A minibinder against a secreted Mycobacterium protein

The surface that this binder covers is made mostly of loops, with short stretches of strand among them. It belongs to a secreted protein from Mycobacterium, and it mixes prolines and other nonpolar residues with polar and charged groups. The binder is a chain of 85 residues that meets this surface with three helices and their connecting loops.

Target sequence: MHTRTRRAGYRAAFIAAMSTVATTGIATAGAEAGTTVVLDSKLRRCDFSLVSTVPMVPQSALGTGSVIVHSAGGKAIAEVHLSDAPEPGAHFDVGLIQEPRPGSGGCGPGDPGTAFSGMDTDPAGGATVTVSDTIRPGTTGVWVVIQRPNPHSQSPAEFYTSEFVAPV

Starting binder sequence: GLSLEEKLYIYVKDYFLQNIEWLKVTGKEVNNKSLEEIAEAAVSDPKTQLLKFAKYFGLNPKDIDKEEFEKVLEETAKKVLKEFQ

Modelled complex:
């Protein structure tokens, strides 16, 4: 499977920073129906903290995406939707990352509290995938990272990150 | 305004800076080998680079000559690489 065989190199490619933003998910109103998260392309450390955005413009994603996050049966479930029309048939790696976690120490394939899958865009540039992971003790939320790998670089050709950490 | 060459120089320089930041934040080494890999990546997918370049400068991709773009992109990547080395 793509997600399990791509552990080398991707660990260090994921960046997250913990956001203290408590979104509407604190109230129970959105928990069962899910939380919709828009994707942007800001570089984040594994704890969801924001890295400077100034040098990241050329790595900006060409498309748009969103995720619906909900929990069921002790699992966090992310329903990922991407539209990246310039690149039909493109492969994207998708990661579901549980928070809180250290900003360093990794949040790539094989790291605790992460789950990865792949998706390919259809002829219209659309892609969907559902990624799930067992909620670990102490987890309060999850976020999603999407990368289009570049075989010539450790940096992705495009990436998307959640605007905020969705509560679970 | 700015010529294609001048715009690509700005774009490719920012491309290098952003890839260097990615390496630093992900705990990777930044050395001559990694800079050479960034240069190779810059030219390995010229279609994506053209679309990102057009977005960067607010241009219509259809107004950009693909052959000229790829040629200038390649020469610009070599020039910028030397500036970082």
């Amino acid at each position: 499977m793509h997600t399990r065989t791509r552990r080398a190199g991707y660990r260090a490619a994921f960046i997250a920073a913990m956001s203290t933003v408590a979104t509407t998910g604190i109230a129970t109103a959105g928990a069962e129906a899910g939380t919709t998260v828009v994707l942007d392309s800001k570089l984040r450390r594994c704890d969801f903290s924001l890295v400077s955005t100034v040098p990241m413009v050329p790595q900006s994603a060409l498309g748009t995406g969103s995720v619906i996050v909900h929990s069921a049966g002790g699992k966090a479930i992310a329903e990922v939707h991407l539209s990246d029309a310039p690149e039909p048939g493109a492969h994207f790696d998708v990661g579901l990352i549980q928070e809180p976690r250290p900003g360093s120490g990794g949040c790539g394939p094989g790291d605790p509290g992460t789950a990865f899958s792949g998706m390919d865009t259809d002829p219209a540039g659309g892609a969907t995938v559902t990624v799930s992971d067992t909620i670990r003790p102490g987890t309060t939320g999850v976020w999603v990272v999407i990368q289009r790998p570049n075989p010539h670089s450790q940096s992705p050709a495009e990436f998307y990150t959640s605007e905020f950490v969705a509560p679970v | 305004g700015l010529s294609l060459e001048e715009k690509l120089y700005i774009y490719v320089k920012d491309y290098f800076l952003q890839n260097i930041e990615w390496l630093k934040v992900t705990g990777k080494e930044v050395n001559n080998k990694s800079l050479e890999e960034i240069a190779e990546a810059a030219v390995s997918d010229p279609k994506t680079q053209l679309l990102k370049f057009a977005k960067y400068f607010g241009l219509n991709p259809k107004d950009i000559d693909k052959e000229e773009f790829e040629k200038v992109l390649e020469e610009t990547a070599k020039k910028v690489l030397k500036e970082f080395q």

All structures and outcomes here are computed by modelling the complex and assessing its interface, and none is measured. Each round makes one or more replacements in the parent sequence, meaning the best design so far.

1. The first replacement is p.Glu37Arg, in helix 2, where the glutamate only grazes target His152 and Gln154. Predicted binding is essentially unchanged, and the starting design remains the parent sequence. Arginine skims the same residues, while binder Glu40 and Ala41 lose contact with target His152. Position 37 seems too peripheral for its charge to matter much.

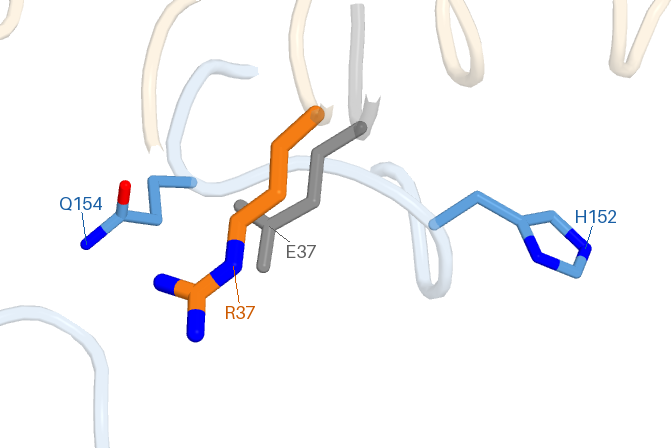
The p.Glu37Arg replacement, with the old side chain in gray, the new one in orange, and target His152 and Gln154 in blue. Dashes in these pictures mark polar contacts in a single prediction; the description keeps to bonds found in a majority of the models.

2. In helix 1, p.Tyr15Phe removes the hydroxyl from a ring that rests on target Pro58. The modelled interaction stays about the same, so tyrosine is retained. Phenylalanine lies against the same proline, suggesting that the hydroxyl contributes little.

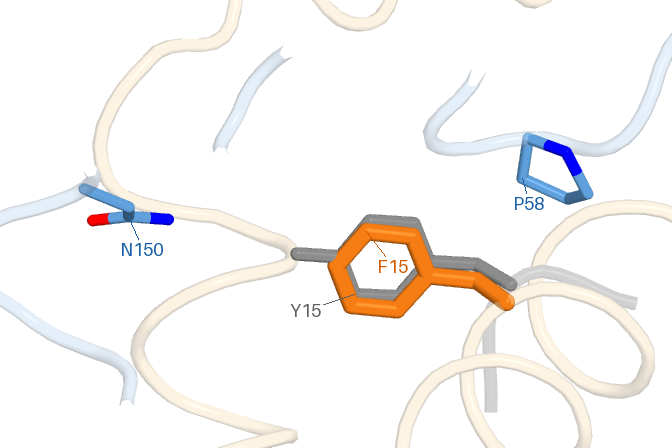
The p.Tyr15Phe replacement, with target Pro58 and Asn150.

3. Binder Asp45, in the loop before helix 3, sits near the similarly charged target Glu87, and p.Asp45Lys reverses its sign. This is predicted to diminish binding and is not kept. The lysine lies near target Arg148, so it probably trades one repulsion for another on a patch that carries both charges.

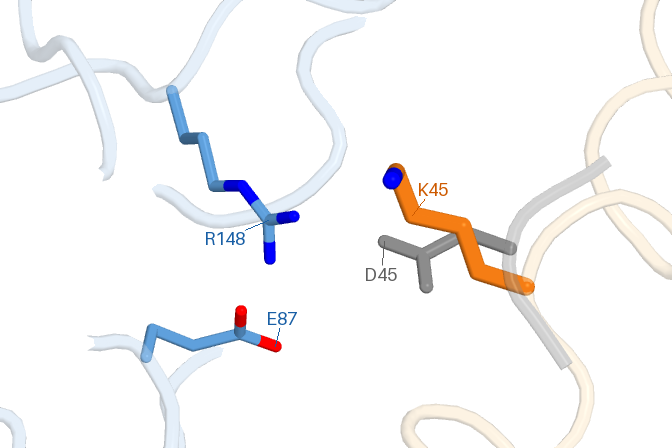
The p.Asp45Lys replacement, with target Glu87 and Arg148.

4. The replacement p.Thr48His alters a helix 3 residue that hydrogen-bonds to target Glu87. Predicted affinity increases, and His48 enters the parent sequence. Histidine preserves that bond and also lies against target Arg148, Ala157 and Glu158, while binder Asp45 is no longer close to target Glu87. The ring probably helps by covering more surface while remaining polar enough for its charged neighbours.

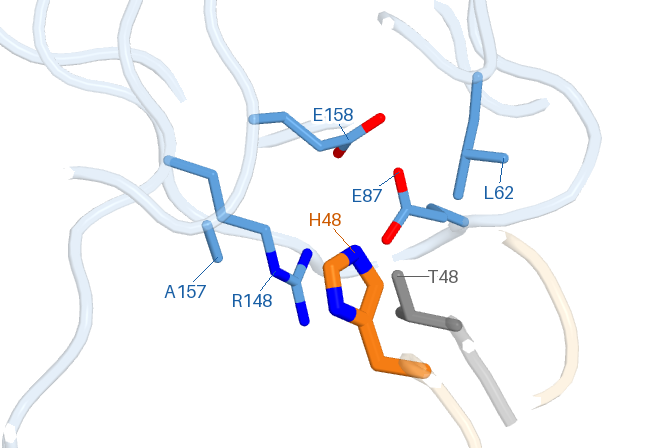
The p.Thr48His replacement, with target Glu87, Arg148, Ala157 and Glu158.

5. One turn along helix 3, p.Lys52Leu replaces a lysine that touches target Leu62 and hydrogen-bonds to the backbone of target Ala157. The variant comes out roughly level in the prediction, and lysine stays. Leucine keeps the nonpolar contact but loses the bond. A new hydrogen bond from binder His48 to target Arg148 may compensate.

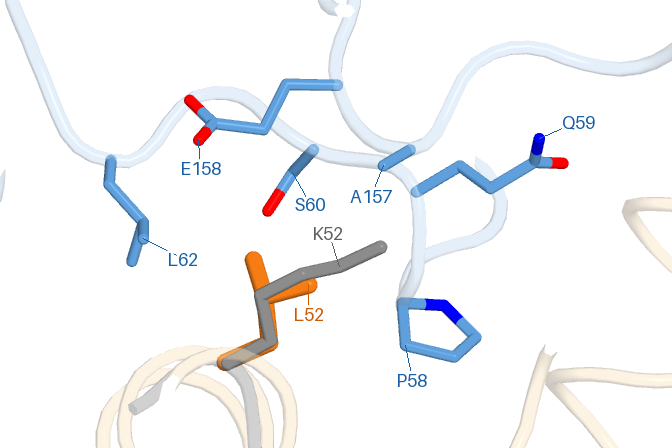
The p.Lys52Leu replacement, with target Leu62, Ala157 and nearby residues.

6. This round combines p.Asp14Met/p.His48Trp. Asp14, in helix 1, contacts target Pro58, while His48 bonds to target Glu87 and touches target Arg148, Ala157 and Glu158. The modelled interaction gets weaker, and both replacements are dropped. Met14 finds no stable partner, whereas Trp48 hydrogen-bonds to both target glutamates and still meets Arg148 and Ala157. The lost proline contact or the bulk of tryptophan could be responsible, but the pair does not separate them.

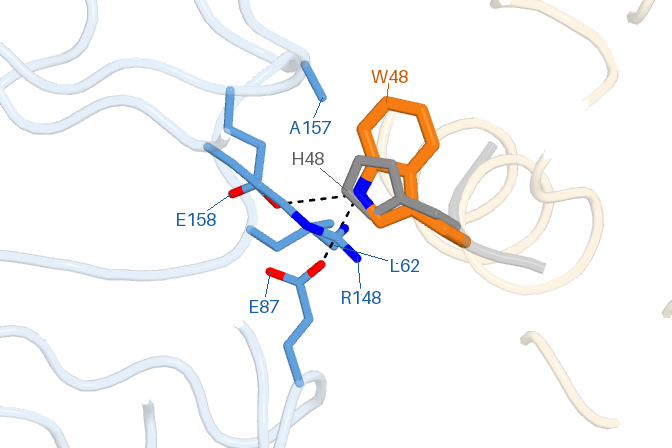
The p.His48Trp replacement, with target Glu87, Arg148, Ala157 and Glu158.

7. The pair p.Lys28Asp/p.Ala41Gln changes a loop lysine lying against target Gln154 and a helix 2 alanine touching target His152. Predicted binding is reduced, so the parent sequence stands. Gln41 forms hydrogen bonds with target Asn150 and Ser153, but Asp28 hardly reaches target Gln154. Binder Trp22 also loses that glutamine, and binder His48 exchanges its bond to target Glu87 for one to Arg148. The losses may outweigh the new bonds, although neither replacement can be blamed alone.

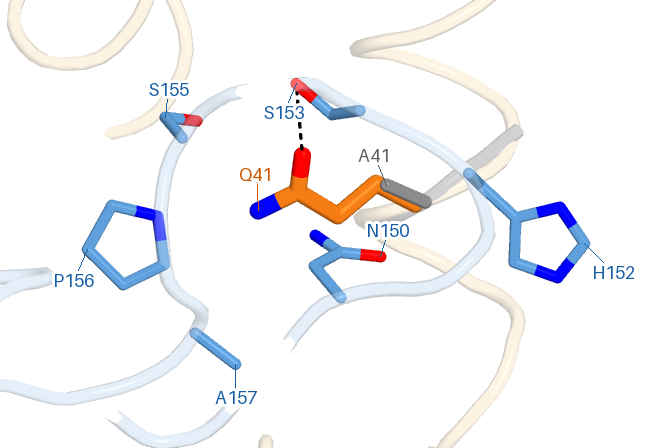
The p.Ala41Gln replacement, with target Asn150, His152 and Ser153.

8. In helix 1, p.Gln18His puts a small polar ring where glutamine touches target Val57. Predicted affinity hardly moves, and glutamine is retained. Histidine only brushes target Pro55, Val57, Pro58 and Gln59, which suggests that neither side chain contributes much here.

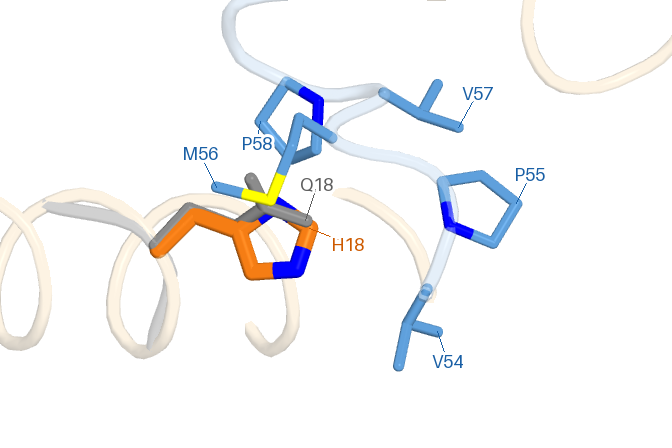
The p.Gln18His replacement, with the target loop from Val54 to Pro58.

9. Binder Trp22, also in helix 1, spans target Leu43, Gln154, Ser155 and Pro156, and p.Trp22Thr makes it much smaller. The variant comes out behind in the prediction and is set aside. Of those partners, threonine reaches only Ser155. The broad indole ring probably matters because it bridges separate target loops, which a short side chain cannot do.

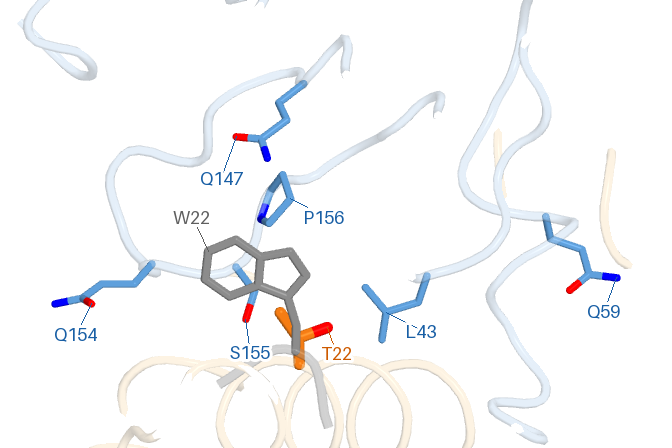
The p.Trp22Thr replacement, with target Leu43, Gln154, Ser155 and Pro156.

10. The replacement p.Lys28His returns to the binder loop residue that leans on target Gln154. It is predicted to boost binding and is carried forward. Histidine keeps the contact and adds a hydrogen bond to the same glutamine. Elsewhere, binder Trp22 and Leu23 gain contacts with target Phe159 and Ser155, respectively, while binder Glu40 loses its bond to target His152. The ring seems to offer a fit to the glutamine that neither flexible lysine nor short aspartate provides.

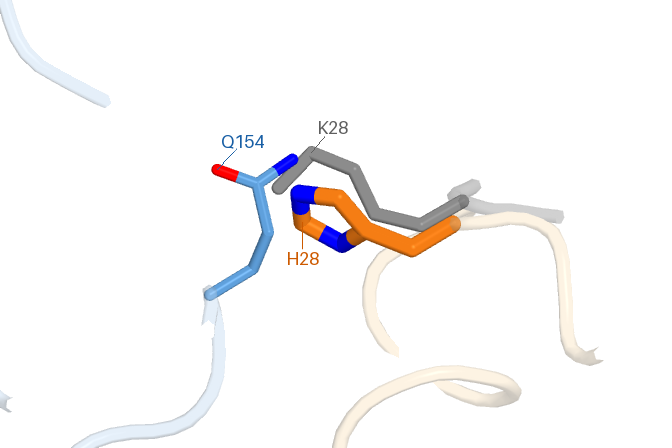
The p.Lys28His replacement, with target Gln154.

11. In the current parent sequence, Gln18 touches target Pro58, and p.Gln18Phe makes this position aromatic and nonpolar. Predicted binding is about the same, and the replacement is not adopted. Phenylalanine reaches target Leu43, Val54, Gln59 and Phe159. The contacts do not explain why this wider coverage brings no gain.

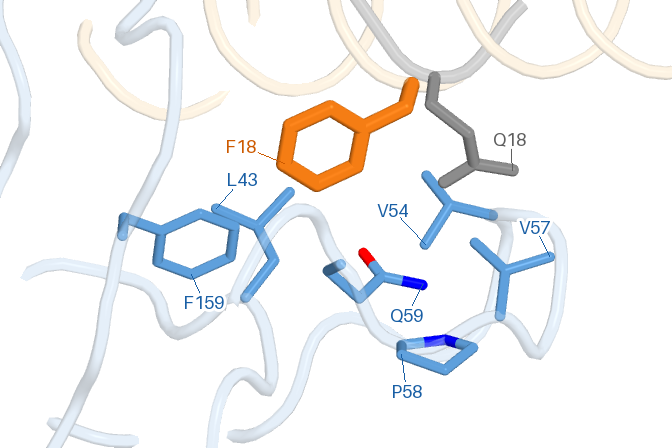
The p.Gln18Phe replacement, with target Leu43, Val54, Gln59 and Phe159.

12. With p.Asp14Trp, a large ring replaces the aspartate beside target Pro58. The modelled interaction holds steady, leaving the parent sequence as it is. Tryptophan settles against target Met56 and Val57, but binder Tyr15 and Lys52 lose their interactions with target Pro58. Gains and losses along this loop may cancel.

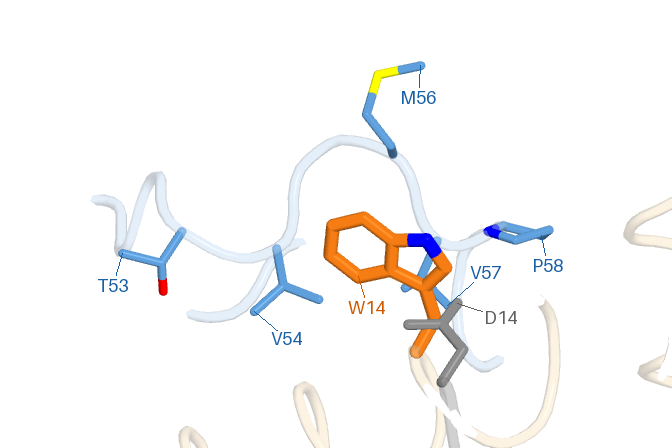
The p.Asp14Trp replacement, with target Met56, Val57 and Pro58.

13. In helix 2, p.Ser44Met lengthens a side chain that makes only glancing contact with target Asn150 and His152. Predicted affinity decreases, so serine stays. Methionine rests on target His152, while binder Leu23 loses its contact with target Ser155. A long side chain may disturb the seating of this target loop, although the contacts give no clear cause.

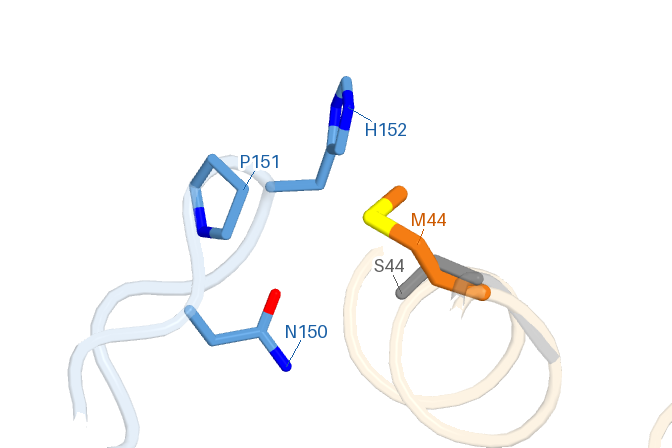
The p.Ser44Met replacement, with target Asn150, Pro151 and His152.

14. The replacement p.Glu37Gln neutralizes a glutamate that now touches target Ser153. There is no appreciable change in predicted binding, and glutamate is retained. Glutamine contacts target His152 as well as Ser153. Together with round 1, this suggests that the position tolerates negative, positive and neutral polar side chains.

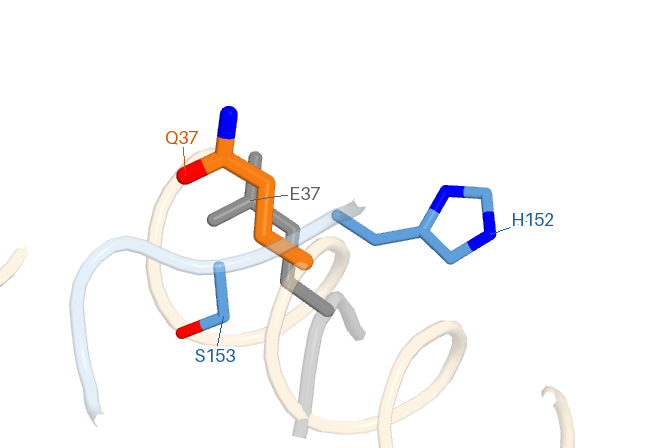
The p.Glu37Gln replacement, with target His152 and Ser153.

15. The pair p.Gln18Trp/p.Glu40Leu changes the glutamine beside target Pro58 and a helix 2 glutamate lying against target His152. Predicted binding is improved, and both replacements are kept. Trp18 contacts target Val57, Pro156 and Phe159, while Leu40 stays against His152. Binder Tyr15, Trp22 and Leu23 lose contacts with target Pro58, Phe159 and Gln154, respectively. Tryptophan may bridge the target loops in a way that histidine and phenylalanine do not, or leucine may suit the target histidine ring better than glutamate does. Neither is tested alone, so the gain belongs to the pair.

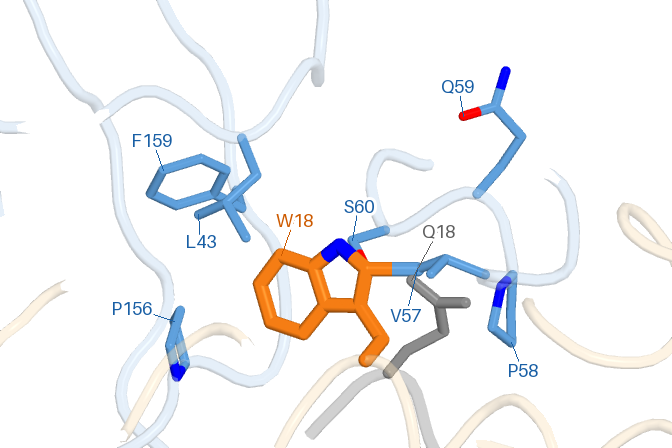
The p.Gln18Trp replacement, with target Val57, Pro58, Pro156 and Phe159.

The best design of the series carries p.Gln18Trp/p.Lys28His/p.Glu40Leu/p.Thr48His. It comes out far ahead of the starting design in the prediction, and its interface is modelled with confidence.

Final binder sequence: GLSLEEKLYIYVKDYFLWNIEWLKVTGHEVNNKSLEEIALAAVSDPKHQLLKFAKYFGLNPKDIDKEEFEKVLEETAKKVLKEFQ

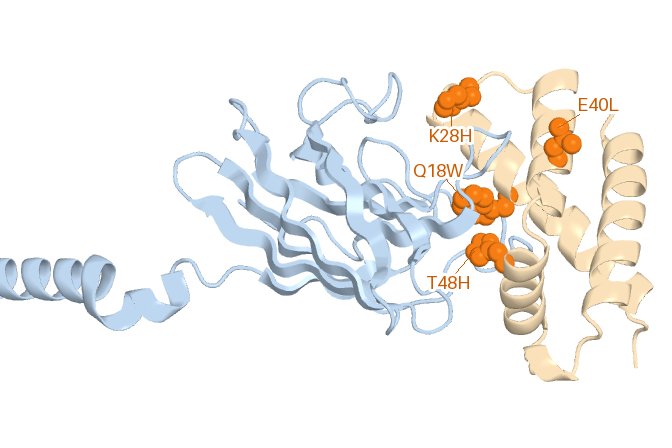
The whole final complex, with the target in pale blue, the binder in pale orange, and side chains that differ from the start as orange spheres.

Against this target, the predictions favor large aromatic side chains on helix 1, facing the nonpolar surface of target Leu43, Val57, Pro156 and Phe159. Binder Trp22 has direct support, while Trp18 is favored in combination with Leu40. At the polar sites they favor histidines that combine close contact with hydrogen bonding: binder His28 at target Gln154, and binder His48 among target Glu87, Arg148 and Glu158. They also favor keeping binder Asp45, which forms a salt bridge with target Arg148 in the final model.

Binder positions 14, 15, 37 and 52 accept the single replacements tried with little predicted effect. The predictions argue against shrinking Trp22 to threonine, placing a positive charge at position 45, or enlarging Ser44 to methionine. They also disfavor the pairs p.Asp14Met/p.His48Trp and p.Lys28Asp/p.Ala41Gln, despite the new hydrogen bonds that both make.